# Designing an antibody against a bacterial DUF4242 protein

The target is a bacterial protein containing a DUF4242 domain. Its binding site spans a helix bearing R79 to T86, the strand from Q89 to I92, and a neighbouring stretch from E10 to E17. All structures and binding effects here are model predictions, not experimental findings.

Target: MSYTRVQVFEVPLSWSETMKMFRKTVEPSLNALKKQKVVSRWSSVQTGDHKGVCSGMVIAEFPNKAAMNKYLKTMAAIRDGIAADTGMQFWIYHGTVKASG

Starting antibody Fv, numbered sequentially along each chain: VH: QVQLVQSGAEVKKPGSSVKVSCKASGGTRKNSLISWVRQAPGQGLEWMGWIIPTVGKPNYAQKFQGRVIITADESSNTAYMELNSLKSEDTAVYYCAKLGVYSDSEDDNAYPIALDIWGQGTMVTVSS VL: DIVLTQTPLSLPVSLGDQASISCRSSQSVLHSGGDFLYHWYLQKPGQSPKLLIYKASERASGVPDRFSGSGSGTDFTLKISRVEAEDLGVYFCSQITPSFVTTFGAGTKLELK

The predicted pose of the binder on its target:
């Protein structure tokens, strides 16, 4: 069964600055994992920009939970570096897809 | 563990400027957010602003907007605080401090915690 | 603008006493999914501030268990179960917003009677 992970984030950067960082540090690895079929698809969603704090989501889909675990191992250093450099806060939600359209 | 080392004490005349440096060394995370905080003799702590070195964009406390310039050189892991148009009231110890971040290996969560590592402070004396 | 009010401003003690320091925020700081709002620092004479308690109740590395923090919303307390000579100095509460705007209380001087 397919598996979904949602990373909700907040950081005191503009959306433009956040996307510049994402395209430099995250997107290349996401696209490599998609080519390897570890990640089925991904999207980056802006959910707000309020008082200089950008908020959004990175949504990723996987063939199964094992693929998500491989993604986590690959991306761990990147995620930890972004948090350490910027103070970006993450909230993580994940689960098995039970219904889809 | 990261250490923050600041430039030496300075004596300045009113109307001049001062630029204090803060170099991160040791450890693996040397480009974290740096805040600047000052303390006048016998007084409390006063936040001045921060910078995220990897982005290069500062944020200033409203009291200091227009007088303070905070910059960073990512390649040397050094942040700078410049305070212009100095007055005797600017006599203080100036600290840099880095934002600590918690990373949870079990839940993959991460979040900022507090200013966890502080520089040794730089005394700036403004006198005629 | 957030104001942190510490009480008392001066706390004379004998060694071995229990000490309690209060910090009140003028408004609750909104946070998303976490509680990183309130912190305590100790500044000993001639030294930089050192992080003592973060997230209201978590001890920083190397901080003895005689220090404890508690509270929520706008009311926060730091307790020292048995004051030692090395605990003397000025205690600051602090609040950090989601945009990392930082506020400090005025400080509480813990000193010998």
């Amino acid at each position: 069964m397919s598996y979904t992970r949602v990373q909700v984030f907040e950081v005191p950067l503009s959306w433009s600055e956040t996307m510049k960082m994402f395209r430099k540090t995250v997107e290349p690895s996401l696209n490599a994992l998609k080519k390897q079929k570890v990640v089925s698809r991904w999207s980056s969603v802006q959910t707000g920009d309020h008082k200089g704090v950008c908020s959004g989501m990175v949504i990723a889909e996987f063939p199964n939970k094992a693929a998500m675990n491989k993604y986590l191992k690959t991306m761990a250093a990147i995620r930890d570096g972004i948090a350490a450099d910027t103070g970006m806060q993450f909230w993580i939600y994940h689960g098995t897809v039970k219904a889809s359209g | 563990q990261v250490q923050l080392v600041q430039s030496g004490a300075e004596v300045k005349k009113p109307g001049s400027s001062v630029k204090v440096s803060c170099k991160a060394s040791g450890g693996t995370r040397k480009n974290s957010l740096i805040s600047w905080v000052r303390q006048a003799p016998g007084q409390g702590l006063e936040w001045m602003g921060w910078i995220i070195p990897t982005v290069g964009k500062p944020n200033y406390a409203q009291k200091f907007q227009g007088r303070v310039i905070i910059t960073a050189d990512e390649s040397s892991n050094t942040a700078y605080m410049e305070l212009n148009s100095l007055k005797s009231e600017d006599t203080a110890v100036y600290y840099c401090a880095k934002l600590g971040v918690y990373s949870d290996s079990e839940d993959d969560n991460a979040y900022p915690i507090a200013l966890d590592i502080w520089g040794q402070g730089t005394m700036v004396t403004v006198s005629s | 603008d957030i104001v942190l009010t510490q009480t008392p401003l001066s706390l004379p003690v004998s060694l071995g006493d229990q000490a309690s320091i209060s910090c009140r925020s003028s408004q609750s700081v909104l946070h998303s999914g976490g509680d990183f709002l309130y912190h305590w620092y100790l500044q000993k004479p001639g030294q930089s501030p050192k992080l003592l308690i973060y997230k209201a109740s978590e001890r920083a590395s190397g901080v003895p268990d005689r220090f404890s923090g508690s509270g929520s919303g706008t009311d926060f307390t730091l307790k020292i179960s048995r004051v030692e000579a090395e605990d003397l100095g000025v205690y600051f509460c602090s609040q950090i917003t989601p945009s990392f705007v930082t506020t400090f209380g005025a400080g509480t001087k813990l000193e010998l009677k």

## The first CDR loops and their neighbours

Problem: Heavy-chain R29 rests against target D80 and A84, and heavy-chain S32 hydrogen-bonds to the backbone of A84. True or false: R29I with S32V changes binding very little.

Solution: False; predicted binding deteriorates sharply. No reliable pose emerges, perhaps because both replacements remove polar groups facing the helix.

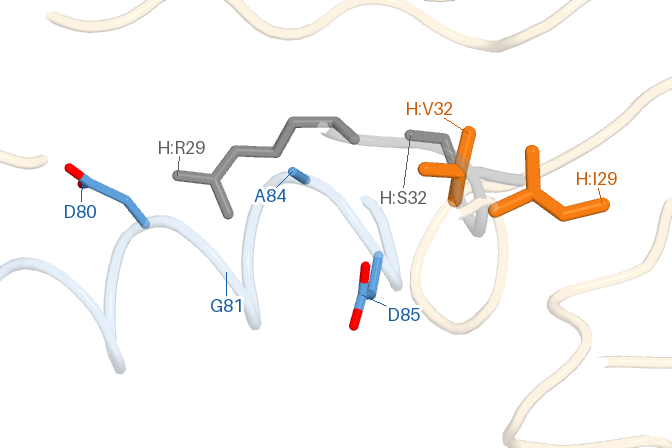
Heavy-chain R29I and S32V laid onto the earlier pose near target D80, A84 and D85, with old side chains gray, new ones orange and target residues blue. Each close-up shows one of several predicted models, with close polar atoms joined by dashes; the discussion ignores those that don't recur across predictions.

Problem: Heavy-chain S32 bonds to target A84, L33 shares a backbone hydrogen bond with target D85, and L99 grazes target G87. Heavy-chain S32M, L33N and L99T: keep or toss?

Solution: Toss; modelled binding is far worse. The complex is too uncertain to show which replacement is responsible.

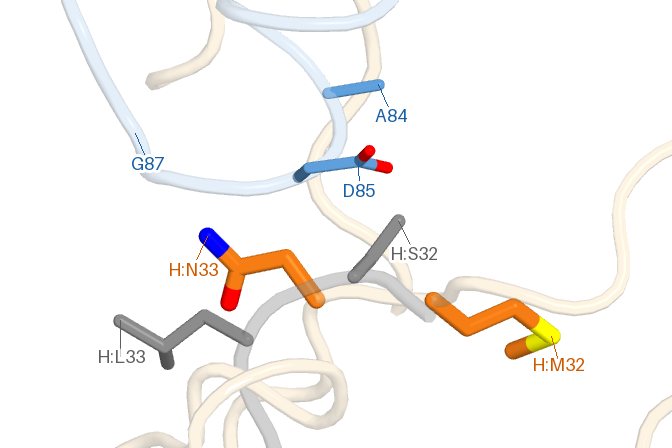
Heavy-chain L33N and S32M with target A84, D85 and G87.

Problem: Heavy-chain N31 brushes target D85, and light-chain S99 brushes target P12, K51 and V53. Consider N31K with S99T. Does it raise, lower or preserve binding?

Solution: It roughly preserves predicted binding, so the start remains the running best. Heavy-chain K31 still only skims D85. Light-chain T99 settles against target P12 and G52, and light-chain H31 bonds to target Q89, without evident benefit.

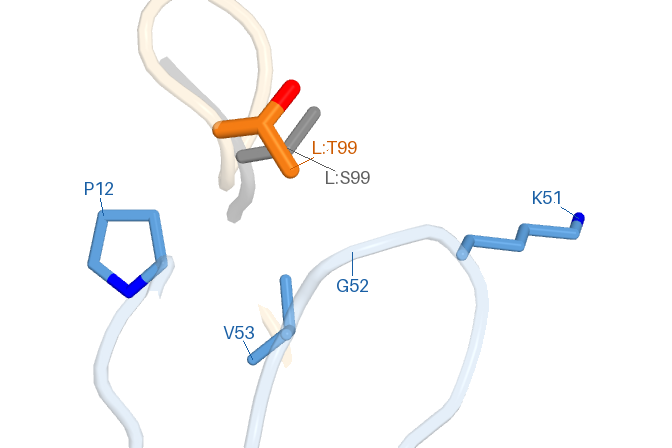
Light-chain S99T with target P12, K51, G52 and V53.

Problem: Is it correct that heavy-chain R29H, replacing only the arginine beside target D80 and A84, outperforms the running best?

Solution: Incorrect; it is predicted to underperform badly, with no dependable pose. This acidic helix face probably needs arginine's reach and positive charge.

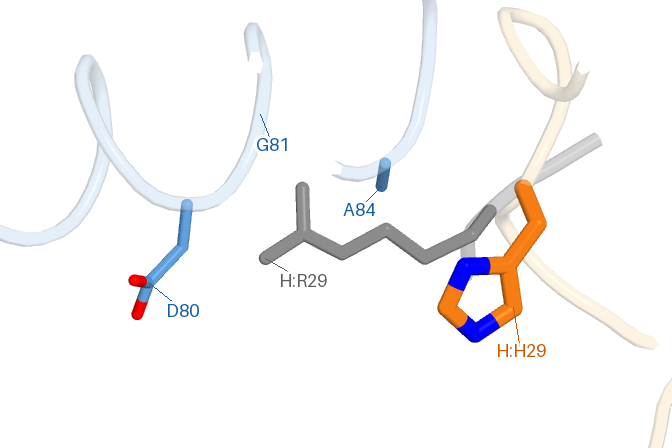
Heavy-chain R29H laid onto the earlier pose beside target D80, G81 and A84.

Problem: Heavy-chain R29 meets target D80 and A84, while light-chain P98 lightly touches target E10, P12 and V53. How would R29V with P98V change engagement?

Solution: It greatly weakens computed engagement, leaving the pose unresolved. Losing the arginine could suffice to explain this, so the effect of P98V is unclear.

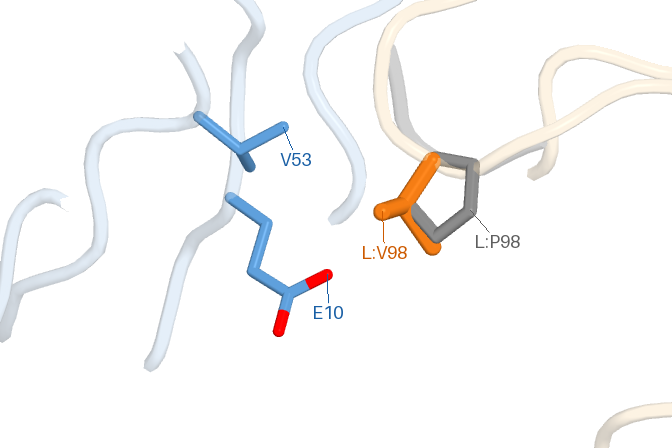
Light-chain P98V laid onto the earlier pose near target E10 and V53.

## Heavy-chain loops along the helix and strand

Problem: Heavy-chain T54 lies against target D85, and heavy-chain V101 against target A83 and A84. True or false: T54H with V101M changes binding very little.

Solution: False; expected binding falls steeply, and the model cannot place the antibody with confidence. Either larger side chain might crowd the helix.

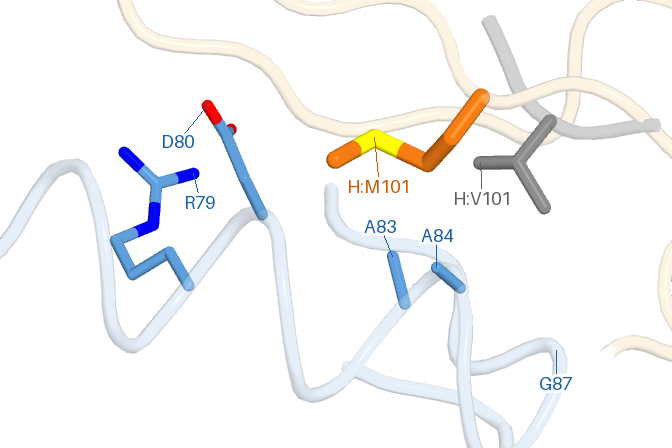
Heavy-chain V101M with target R79, D80, A83 and A84.

Problem: Heavy-chain P112, in CDR-H3, leans on target Q89. P112D: keep or toss?

Solution: Toss; predicted binding worsens greatly, and no credible pose forms. A negative charge may be costly against this largely uncharged patch.

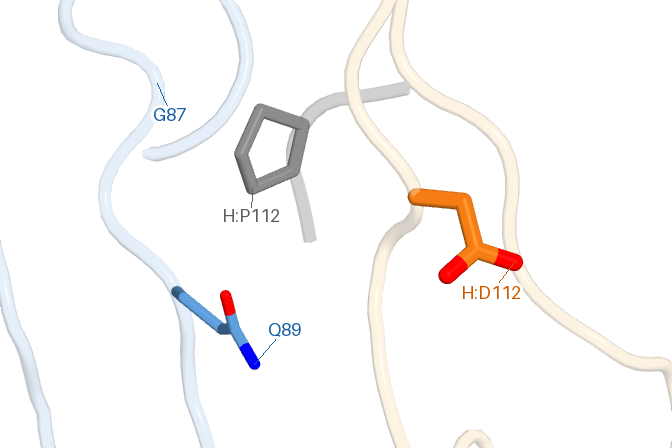
Heavy-chain P112D laid onto the earlier pose beside target G87 and Q89.

Problem: Heavy-chain A110 touches target F90 and pairs with its backbone, while heavy-chain P112 contacts target Q89. Do A110T and P112V together raise, lower or preserve binding?

Solution: They raise modelled binding and become the running best. T110 stays against F90 and hydrogen-bonds to target R79 and D80, while V112 nestles against target A83 and G87. Heavy-chain V55 loses touch with target E17. Both new side chains are beta-branched, which may suit a loop lying along a strand, but neither can be credited alone.

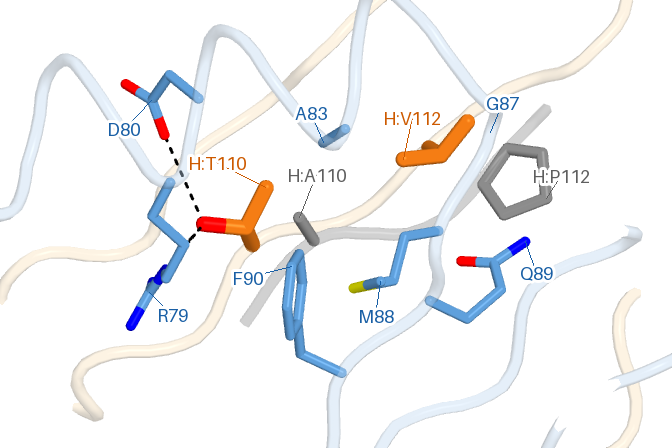
Heavy-chain A110T and P112V with target R79, D80, A83, G87, Q89 and F90.

Problem: Heavy-chain L33 now makes backbone hydrogen bonds with target A84 and D85. Is it correct that L33V outperforms the running best?

Solution: Correct; it is predicted to bind better and is carried forward. V33 presses on target T86 instead, suggesting that a compact hydrophobic group fits the helix end. The gain comes even though heavy-chain D108 and T110 lose hydrogen bonds to target R79, and heavy-chain R29 leaves target D80.

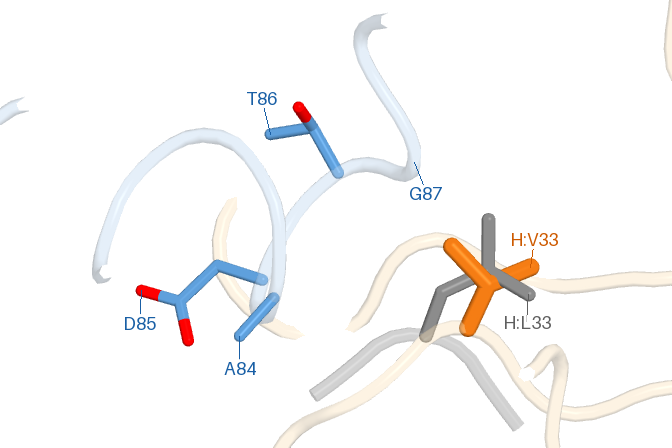
Heavy-chain L33V with target A84, D85, T86 and G87.

## The light-chain loops and heavy-chain partners

Problem: Heavy-chain V101 contacts target A83, and light-chain P98 now sits against target E10 and V53. How would V101W with P98V change engagement?

Solution: It weakens predicted engagement, and the pair is dropped. Light-chain V98 keeps the same partners, heavy-chain W101 spreads over target D80, A83 and A84, and heavy-chain D108 regains its bond to target R79. These added contacts do not explain the decline.

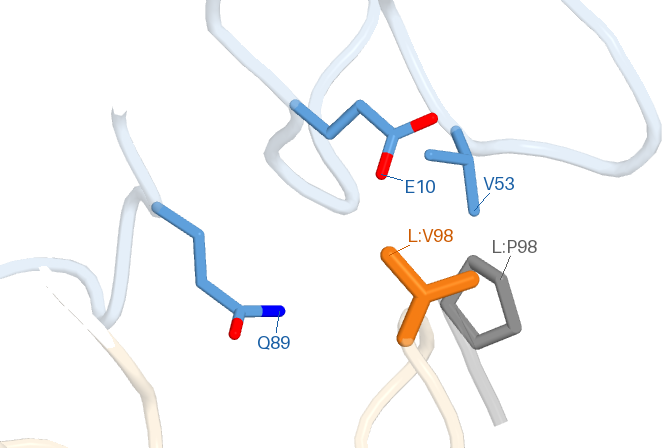
Light-chain P98V with target E10, V53 and Q89.

Problem: Heavy-chain K30 and light-chain G34 have no lasting target contact, and heavy-chain D107 grazes target I92. True or false: K30N, D107T and G34R together change binding very little.

Solution: False; computed binding improves, and all three join the running best. Heavy-chain N30 and T107 engage no more than their predecessors. Light-chain R34 takes over from light-chain S32 against target W91. Heavy-chain R29 shifts from target A84 to G81 and forms a salt bridge with target D85, which may contribute.

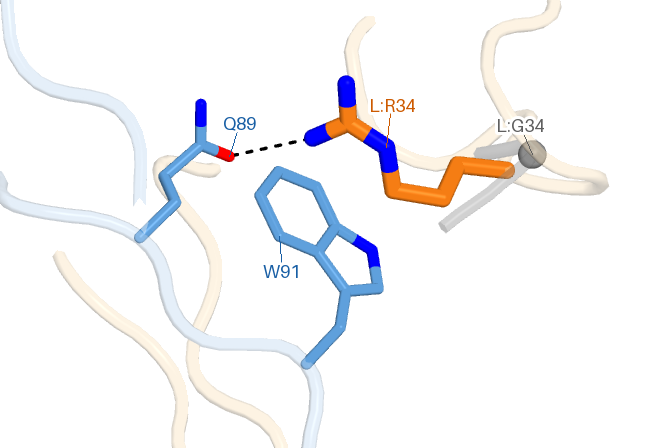
Light-chain G34R with target Q89 and W91, the old binder laid onto the new pose.

Problem: Light-chain R34 lies on target W91. R34N: keep or toss?

Solution: Either; predicted binding is about the same, and R34 stays. N34 makes no stable contact, but light-chain S32 returns to W91 and heavy-chain D108 bonds to target R79. The arginine therefore seems dispensable and is unlikely to explain the preceding gain by itself.

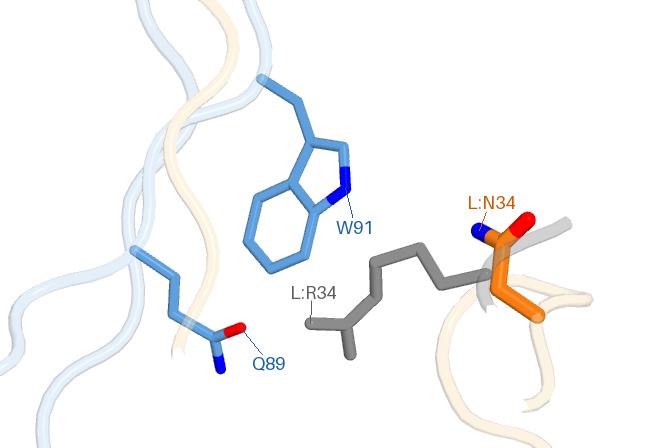
Light-chain R34N with target Q89 and W91.

Problem: Heavy-chain V33 contacts target T86, heavy-chain V55 meets target L13 and E17, and light-chain S32 skims target W91. Do heavy-chain V33I and V55L with light-chain S32N raise, lower or preserve binding?

Solution: They lower expected binding substantially and are discarded. I33 retains T86, L55 retains only L13, and N32 hydrogen-bonds to target E10. Heavy-chain I52 loses L13 and light-chain F100 loses T86, so the added bulk may disturb a snug fit.

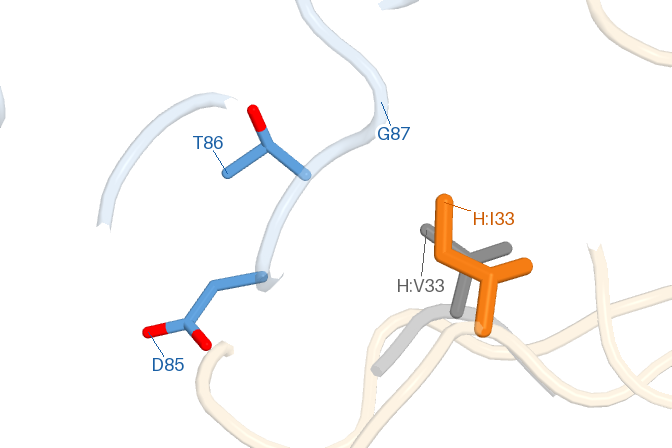
Heavy-chain V33I with target D85, T86 and G87.

Problem: Heavy-chain T54 rests on target D85, and light-chain F100 covers target P12, T86 and G87. Is it correct that T54S with F100A outperforms the running best?

Solution: Incorrect; predicted binding is far worse, and the running best stands. S54 hardly reaches D85, and A100 has no steady contact. Light-chain H31 loses a hydrogen bond to target E10, though heavy-chain V101 gains target A84. Removing the aromatic ring plausibly leaves a gap, but the replacements are not separated.

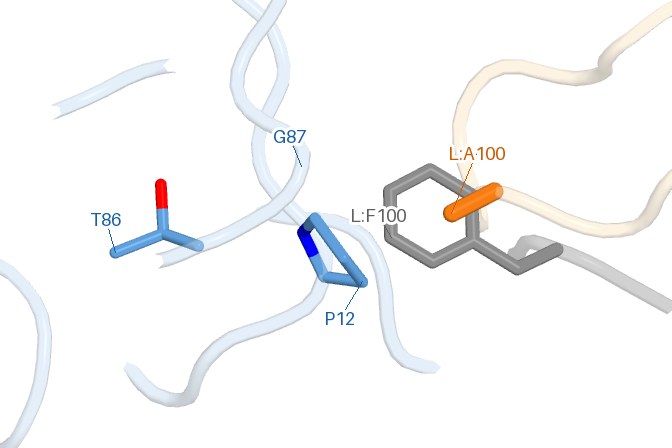
Light-chain F100A with target P12, T86 and G87.

## The assembled interface

The overall best carries heavy-chain K30N, L33V, D107T, A110T and P112V, plus light-chain G34R. It has a confidently modelled interface and is predicted to bind far better than the start.

Final design: VH: QVQLVQSGAEVKKPGSSVKVSCKASGGTRNNSVISWVRQAPGQGLEWMGWIIPTVGKPNYAQKFQGRVIITADESSNTAYMELNSLKSEDTAVYYCAKLGVYSDSETDNTYVIALDIWGQGTMVTVSS VL: DIVLTQTPLSLPVSLGDQASISCRSSQSVLHSGRDFLYHWYLQKPGQSPKLLIYKASERASGVPDRFSGSGSGTDFTLKISRVEAEDLGVYFCSQITPSFVTTFGAGTKLELK

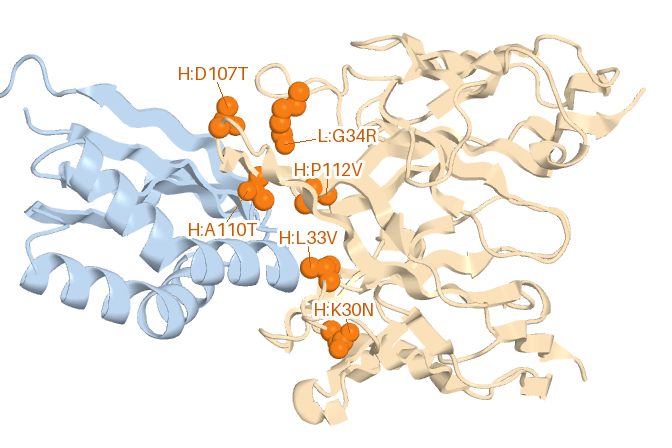
The final complex, with the target pale blue, the binder pale orange and side chains that differ from the start as orange spheres.

Along the target helix, the predictions favor arginine at heavy-chain 29 near D85 and valine at heavy-chain 33 against T86. The best design also keeps small heavy-chain S32, T54 and V101 here, while heavy-chain D108 and K57 form salt bridges with target R79 and E17.

Along the strand, they favor the uncharged, beta-branched pair of heavy-chain T110 and V112, with backbone bonds to target F90 and Q89. Around target P12, L13 and T86, they favor retaining hydrophobic cover from heavy-chain W50, I52 and V55 and light-chain F100. Light-chain 34 accepts arginine or asparagine.

The clearest changes to avoid are replacing heavy-chain R29 and putting aspartate at heavy-chain 112. Enlarging the small residues facing the helix or trimming light-chain F100 also looks unfavorable, though that evidence comes only from combined replacements.